# Shaping a nanobody against an archaeal ferredoxin-type protein

Let's start with a cysteine, the middle one of three closely spaced along a loop that runs into a helix. It belongs to our target, a 4Fe-4S ferredoxin-type domain-containing protein from a Candidatus Methanomethylophilaceae archaeon. Every structure and outcome here is a computed prediction, and none comes from an assay.

Target: MEYPEKRFRLTDEPVEDDDSCASVAGKRFRRCVGCVRCLTETPGRCVLKDGFPEISDRIMDSDVLEIRSEARGNGMSPTILKLSERLSNELQAFTELGGNDPRSKEDVRLRRIVIVMRGDVEDRESFESETLESLRMGPVEEVEFEYV

Starting nanobody: QVQLVESGGGSVQAGGSLRLSCAASGNTFNVSVYGWFRQAPGKEREGVAALRLIDGITYYADSVKGRFTVSLDNAKNTVYLQMNSLKPEDTALYYCAAIEMSPSPGGYFQFRIFYWGQGTQVTVSA

Computed backbone of the complex, before any changes:
């Protein structure tokens, strides 16, 4: 490694955005509408113009994504969950378009996701299994969990 | 489980046309999207066209817009790709895909399962 690992934080905490952090607090995002343009028109990228594509660009340009979320029942907070599921669809598109060769997505740096949960998660084992299934794909080699 | 069998590939001169077929069988109840993908030698697989079943809307890669048309015959459970004005750079192995997407209570979608055919070769000579 010639350079330090680049880290990007996605959080539901009410903090100001900067070059390495995006907060979803007080913001609105759409859910995936099933248009599949991320498979055809804009390979690997969502086309919905609601701020998520810009966040996703920063995520894909980082080595590590840190997702920080309040626990809500057995999962992430509603807005963080919504964006993690949109990210999952982009990672799936990366997988299907790249076949078995992760280098098909030149310029994608993302390799690890760290999930930091605040508060009690009812069934950590189930939560972690589901999250791994949706996020450990495409360029993502590891998903790690921290509970604070 | 969904089975997909592509046919209709072959060799054609530039400017020509081909129609690919993809016969879908098995349990297609949960299929949300049929798509066509292609992989040229030494290149990554790319999406070419997709048909979303809920509303019939189609999507195309920029490189094929205006030349290719995807369609579905519901009675035969067969997806077609009409390929017109073919160019040498369209030479590839073409795959049909069926995609199950999970609808959620709130209307979001998540990719669940991709089913792939074995592919049919299209060769376009100059």
């Amino acid at each position: 490694m010639e350079y330090p690992e680049k880290r990007f934080r996605l959080t539901d905490e009410p903090v100001e955005d900067d070059d390495s952090c995006a907060s979803v607090a007080g913001k609105r995002f759409r859910r995936c509408v099933g248009c599949v343009r991320c498979l055809t028109e804009t390979p690997g990228r969502c086309v919905l113009k609601d701020g998520f594509p810009e966040i996703s660009d920063r995520i894909m340009d980082s080595d590590v994504l840190e997702i920080r979320s309040e626990a809500r029942g057995n999962g992430m907070s509603p807005t963080i969950l919504k964006l993690s599921e949109r990210l999952s669809n982009e990672l799936q598109a990366f997988t299907e378009l790249g076949g078995n060769d992760p280098r098909s997505k030149e310029d994608v740096r993302l390799r690890r996701i760290v999930i930091v949960m605040r508060g009690d998660v009812e069934d950590r084992e189930s939560f972690e299994s589901e999250t791994l299934e949706s996020l450990r794909m495409g360029p993502v080699e590891e998903v790690e969990f921290e509970y604070v | 489980q969904v089975q997909l069998v592509e046919s209709g590939g072959g060799s054609v001169q530039a400017g020509g046309s081909l129609r690919l077929s993809c016969a879908a069988s098995g349990n297609t109840f949960n299929v949300s999207v049929y798509g066509w993908f292609r992989q040229a030698p030494g290149k990554e697989r790319e999406g070419v066209a997709a048909l979303r079943l809920i509303d019939g809307i189609t999507y195309y890669a920029d490189s094929v817009k205006g030349r290719f048309t995807v369609s579905l015959d519901n009675a035969k459970n067969t997806v077609y790709l009409q390929m017109n004005s073919l160019k040498p750079e369209d030479t590839a192995l073409y795959y049909c895909a069926a995609i199950e997407m999970s609808p959620s209570p709130g209307g979001y979608f998540q990719f669940r399962i991709f089913y792939w055919g074995q592919g049919t070769q299209v060769t376009v000579s100059a």

Numbering is sequential along each chain, with no antibody scheme. That cysteine is target C35. The nanobody covers its loop and the helical residues around target L39, N89 and E96. We compare each candidate with the running best, initially the starting design.

## G106Y + F114Y

These CDR3 replacements give a poorer predicted binder. Binder G106 only grazes target R31, whereas tyrosine reaches target L81 and hydrogen-bonds to T131. Y114 keeps the old phenylalanine's contacts, but binder F111 loses target C38 and L39, which may outweigh the gains.

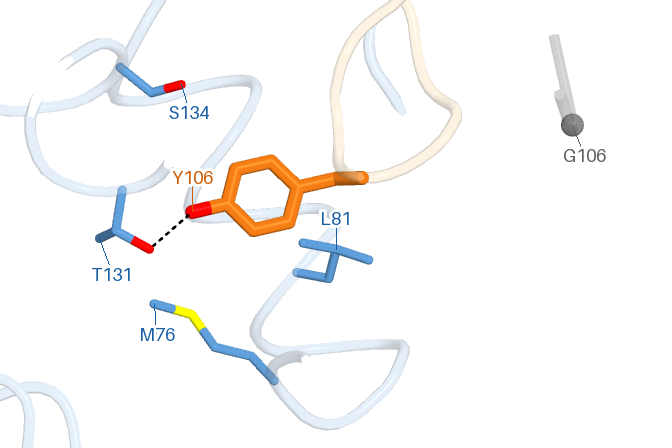
G106Y near target L81 and T131, with the old binder overlaid on the new pose; close-ups show old side chains gray, new ones orange and target residues blue. Throughout, dashed lines are the polar contacts of just the one model drawn; the text follows the consensus of the predictions, so the two can differ.

## Y108K + F114L

This CDR3 pair is predicted to diminish binding. Binder position 108 trades packing on target R31 for a hydrogen bond to S134. At 114, leucine loses the ring's hold on target L39, Q92 and E96. Losing either aromatic surface could be responsible.

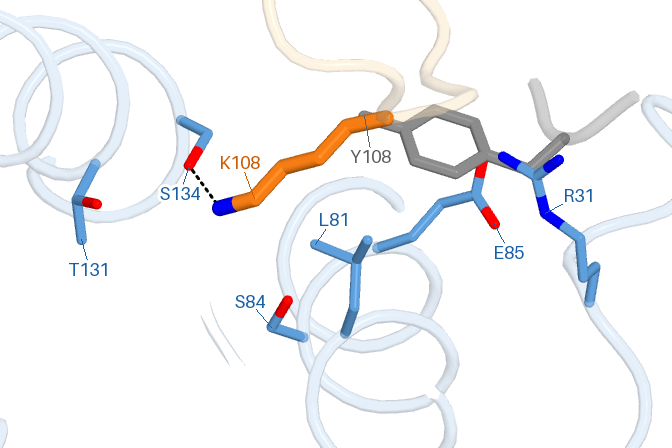
Y108K near target R31 and S134, with the old binder overlaid on the new pose.

## V33N

This CDR1 replacement is computed to be favorable. Like valine, asparagine packs on target V36, but its amide also hydrogen-bonds to the target G34 backbone, which binder R52 releases. Exposed loop backbone plausibly suits a small polar partner. V33N joins the running best.

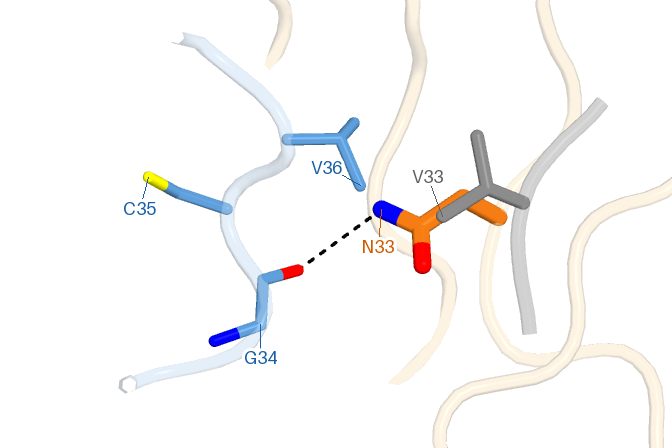
V33N beside target G34, C35 and V36.

## F109Y + I113K

With these CDR3 replacements, we get a better predicted binder. In the running best, F109 lies on target E85. Tyrosine lies on target C32, V33 and G34 instead, keeping the backbone hydrogen bond to N89. Neither residue at binder 113 makes steady contact. Covering the loop may help, though we cannot divide the credit. Both carry forward.

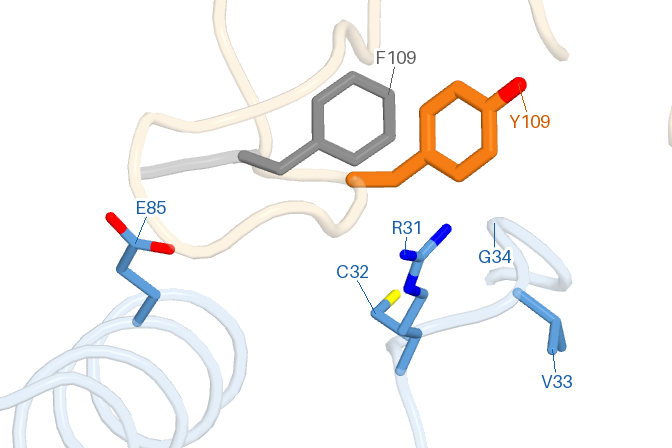
F109Y among target C32, V33, G34 and E85.

## N33Y + G106D

Together, these are computed to be unfavorable. In CDR1, tyrosine preserves asparagine's contacts with target G34 and V36. In CDR3, aspartate loses glycine's backbone hydrogen bond to target E85 and only brushes R31. Binder S104 also lets go of E85, so perhaps added negative charge unsettles this loop.

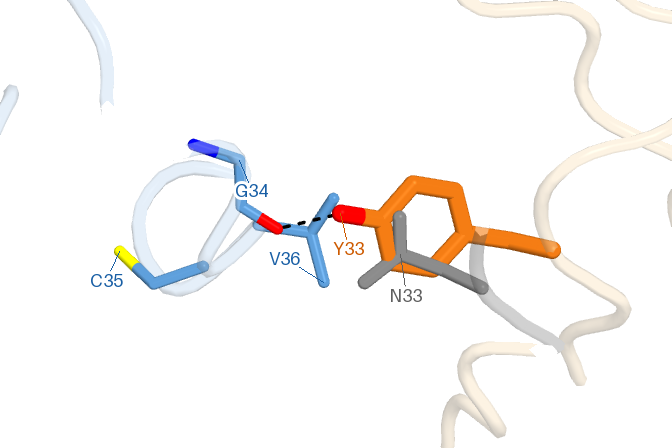
N33Y beside target G34, C35 and V36.

## N30G + Y59N

This pair is predicted to boost binding. Binder position 30, in CDR1, has no lasting contact before or after. In CDR2, Y59 rests on target C35, R37 and E41. Asparagine keeps the R37 and E41 packing and hydrogen-bonds to the C35 backbone and T40. A compact amide seems to fit this polar spot, although N30G may contribute. Both enter the running best.

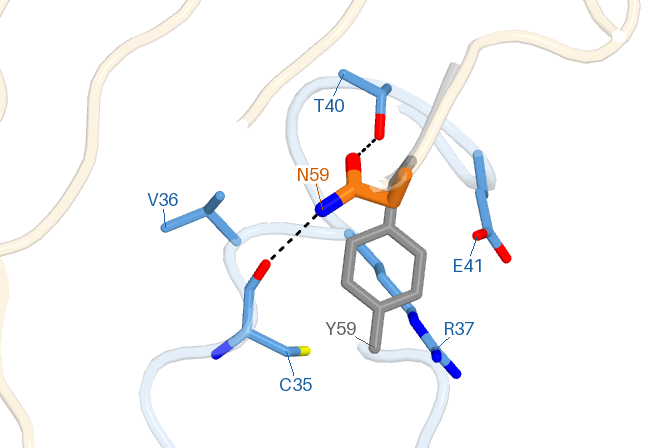
Y59N among target C35, R37, T40 and E41.

## N33W + R52Y

This candidate is a poorer predicted binder. Tryptophan in CDR1 retains asparagine's contacts and adds packing on target C35. In CDR2, arginine's hydrogen bond to the target V33 backbone disappears, and tyrosine finds no steady partner. That lost bond is a plausible cause.

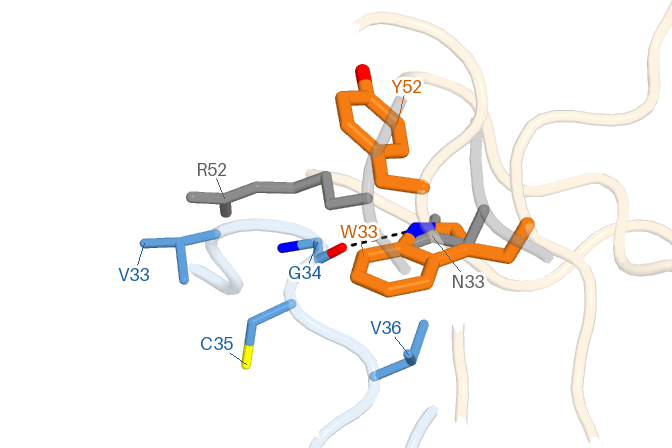
N33W + R52Y along target V33, G34, C35 and V36.

## A50L + F114L

These replacements are predicted to diminish binding sharply. In CDR2, alanine hardly reaches target V36 and T40, while leucine presses on both and on L39. In CDR3, L114 keeps target E96 but loses L39. Binder N33 also loses its bond to target G34, and the framework slips from L97. Crowding at 50 may compound the missing ring.

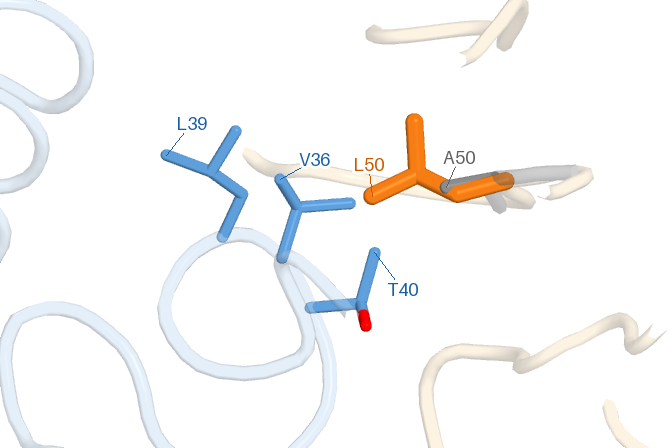
A50L against target V36, L39 and T40.

## N59W + F114N

Here we get a much poorer predicted binder. Tryptophan in CDR2 packs on target T40 and E41 and hydrogen-bonds to E41, but gives up asparagine's bonds to C35 and T40. In CDR3, N114 leaves target L39 and E96 for L97. A small amide is probably weak cover for the greasy L39.

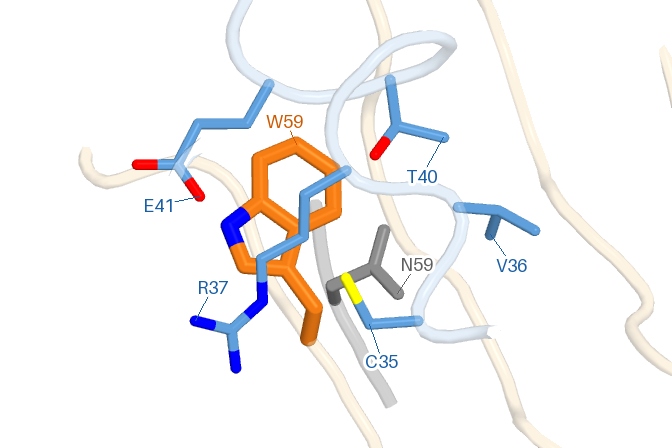
N59W near target C35, T40 and E41.

## R52K

Alone, this CDR2 replacement leaves predicted binding about the same. Lysine keeps arginine's hydrogen bond to the target V33 backbone and adds packing on G34. Either long donor apparently serves, and the running best retains arginine.

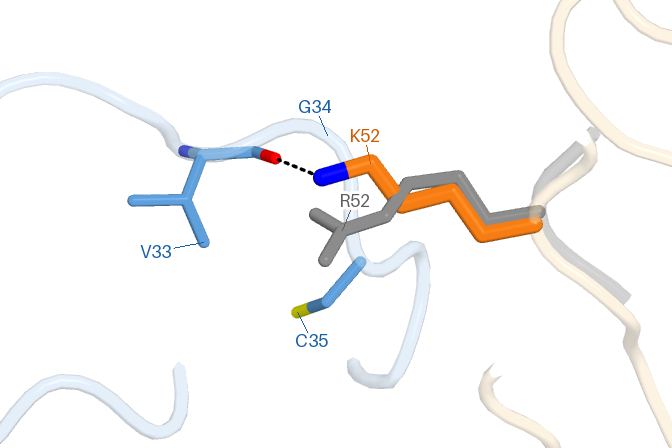
R52K beside target V33, G34 and C35.

## N59K + F111S

This combination is computed to be strongly unfavorable. Lysine in CDR2 loses asparagine's hydrogen bonds and puts positive charge beside target R37. In CDR3, F111 spans target V36, C38, L39, N89 and Q92, while serine holds none of them. The pose shifts, plausibly through both repulsion and lost hydrophobic packing.

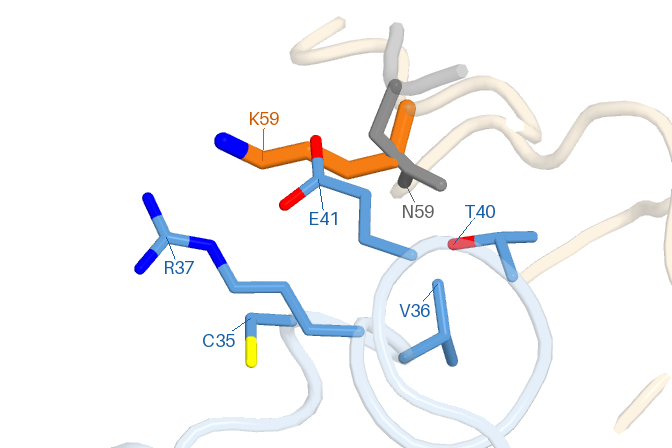
N59K near target R37, T40 and E41.

## Y108D

By itself, this CDR3 replacement is predicted to diminish binding. Tyrosine lies against target R31, K82 and E85, whose long side chains offer a ring a resting surface. Aspartate loses that packing and, in a shifted pose, sits near the like-charged target E130. The ring appears to help position the loop.

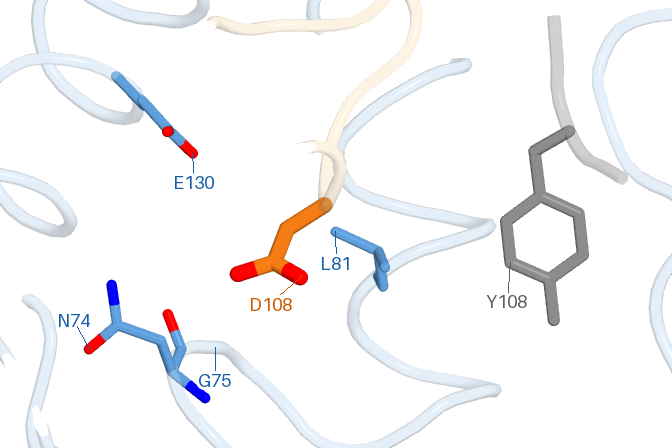
Y108D near target L81 and E130, with the old binder overlaid on the new pose.

## N59E + F111I

The result is a far poorer predicted binder. Glutamate in CDR2 forms a salt bridge with target R37, but approaches negative E41 and loses asparagine's hydrogen bonds. In CDR3, isoleucine keeps target N89 and Q92 while losing V36, C38 and L39. Being hydrophobic may not suffice without phenylalanine's reach.

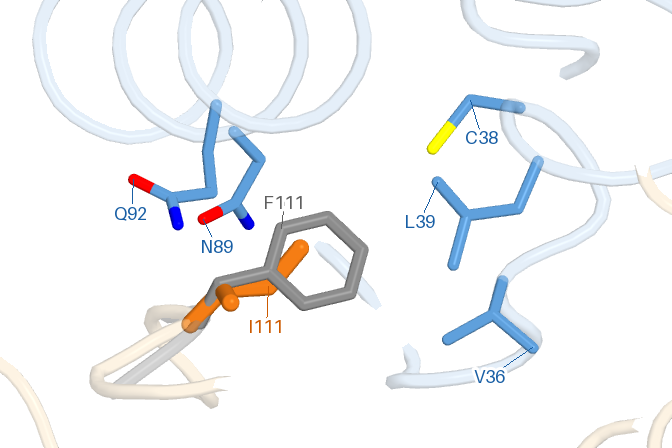
F111I among target V36, C38, L39, N89 and Q92.

## R52Q

This CDR2 replacement is computed to be roughly neutral. Glutamine keeps arginine's bond to the target V33 backbone and adds a bond to G34. We can infer that hydrogen bonding matters more here than positive charge. The running best is unchanged.

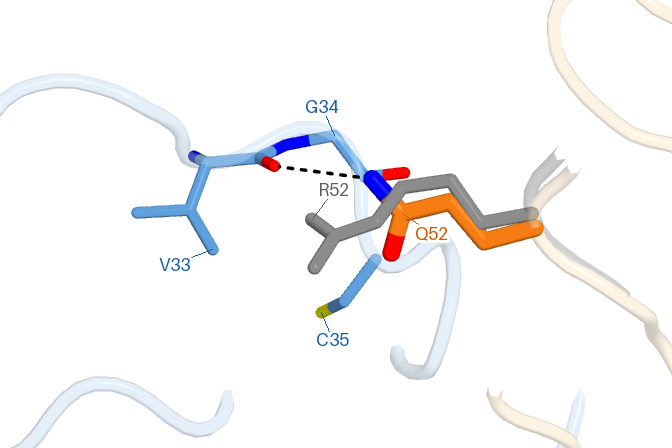
R52Q beside target V33, G34 and C35.

## S104W + Y109V

These CDR3 replacements are computed to be unfavorable. Tryptophan exchanges serine's hydrogen bond to target E85 for packing on L81 and S134. Valine leaves target C32, V33, G34 and N89 for L81 and E85. The pose shifts, and the new packing seems not to repay leaving the cysteine loop.

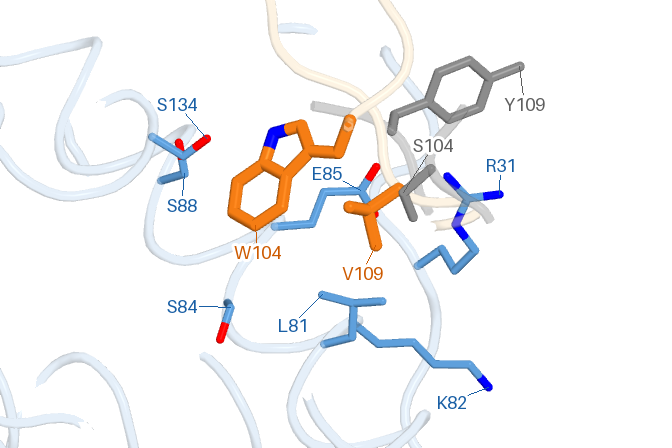
S104W + Y109V near target L81, E85 and S134, with the old binder overlaid on the new pose.

## N59Y + K113L

This pair is predicted to diminish binding greatly. Tyrosine returns to CDR2, packing on target C35, R37 and E41 without asparagine's hydrogen bonds. In CDR3, neither lysine nor leucine at 113 holds the target, so contacts cannot explain any effect there. The drop fits a preference for asparagine at 59 without isolating it.

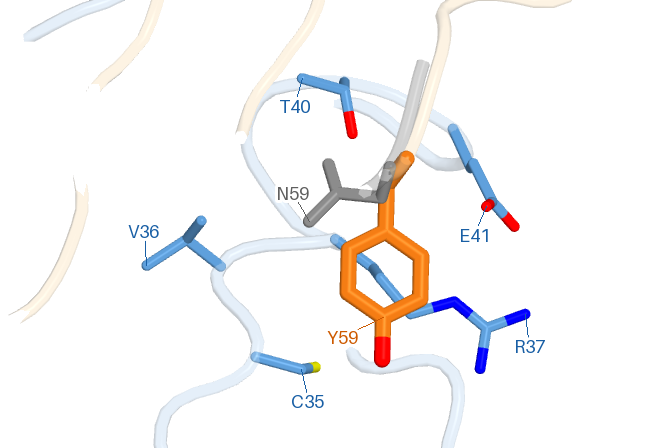
N59Y among target C35, R37, T40 and E41.

## What this target wants

The best design overall carries N30G + V33N + Y59N + F109Y + I113K. It is a much better predicted binder than the start, with a confidently modelled interface.

Final nanobody: QVQLVESGGGSVQAGGSLRLSCAASGNTFGVSNYGWFRQAPGKEREGVAALRLIDGITNYADSVKGRFTVSLDNAKNTVYLQMNSLKPEDTALYYCAAIEMSPSPGGYYQFRKFYWGQGTQVTVSA

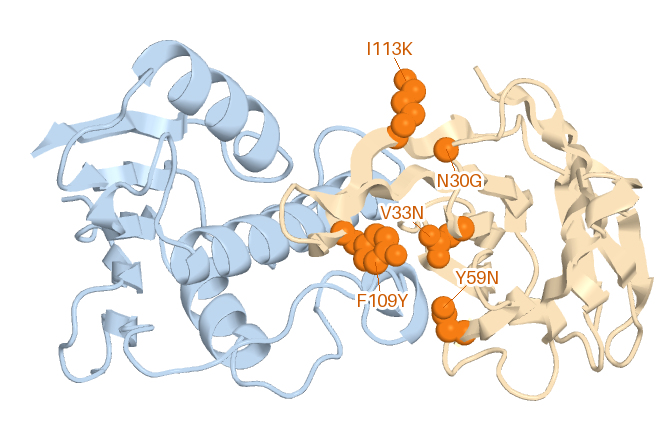
The final complex, with the target pale blue, the binder pale orange and side chains that differ from the start as orange spheres.

Along the target's cysteine loop, the predictions favor hydrogen-bonding side chains: asparagine at binder 33 for target G34, arginine, lysine or glutamine at binder 52 for target V33, and asparagine at binder 59 for target C35 and T40.

They also favor aromatic rings in CDR3: Y108 against target R31, K82 and E85, Y109 over the loop, and F111 and F114 around target L39. In the framework, F37, R45 and W116 hold the patch around target E96 and L97, though no candidate replaces them.

The predictions argue against shrinking those CDR3 rings, adding bulk at binder 50, or placing a charge or large ring at binder 59, beside the oppositely charged target R37 and E41. Most of these warnings come from paired replacements, so blame remains shared; only Y108D is computed to be unfavorable on its own.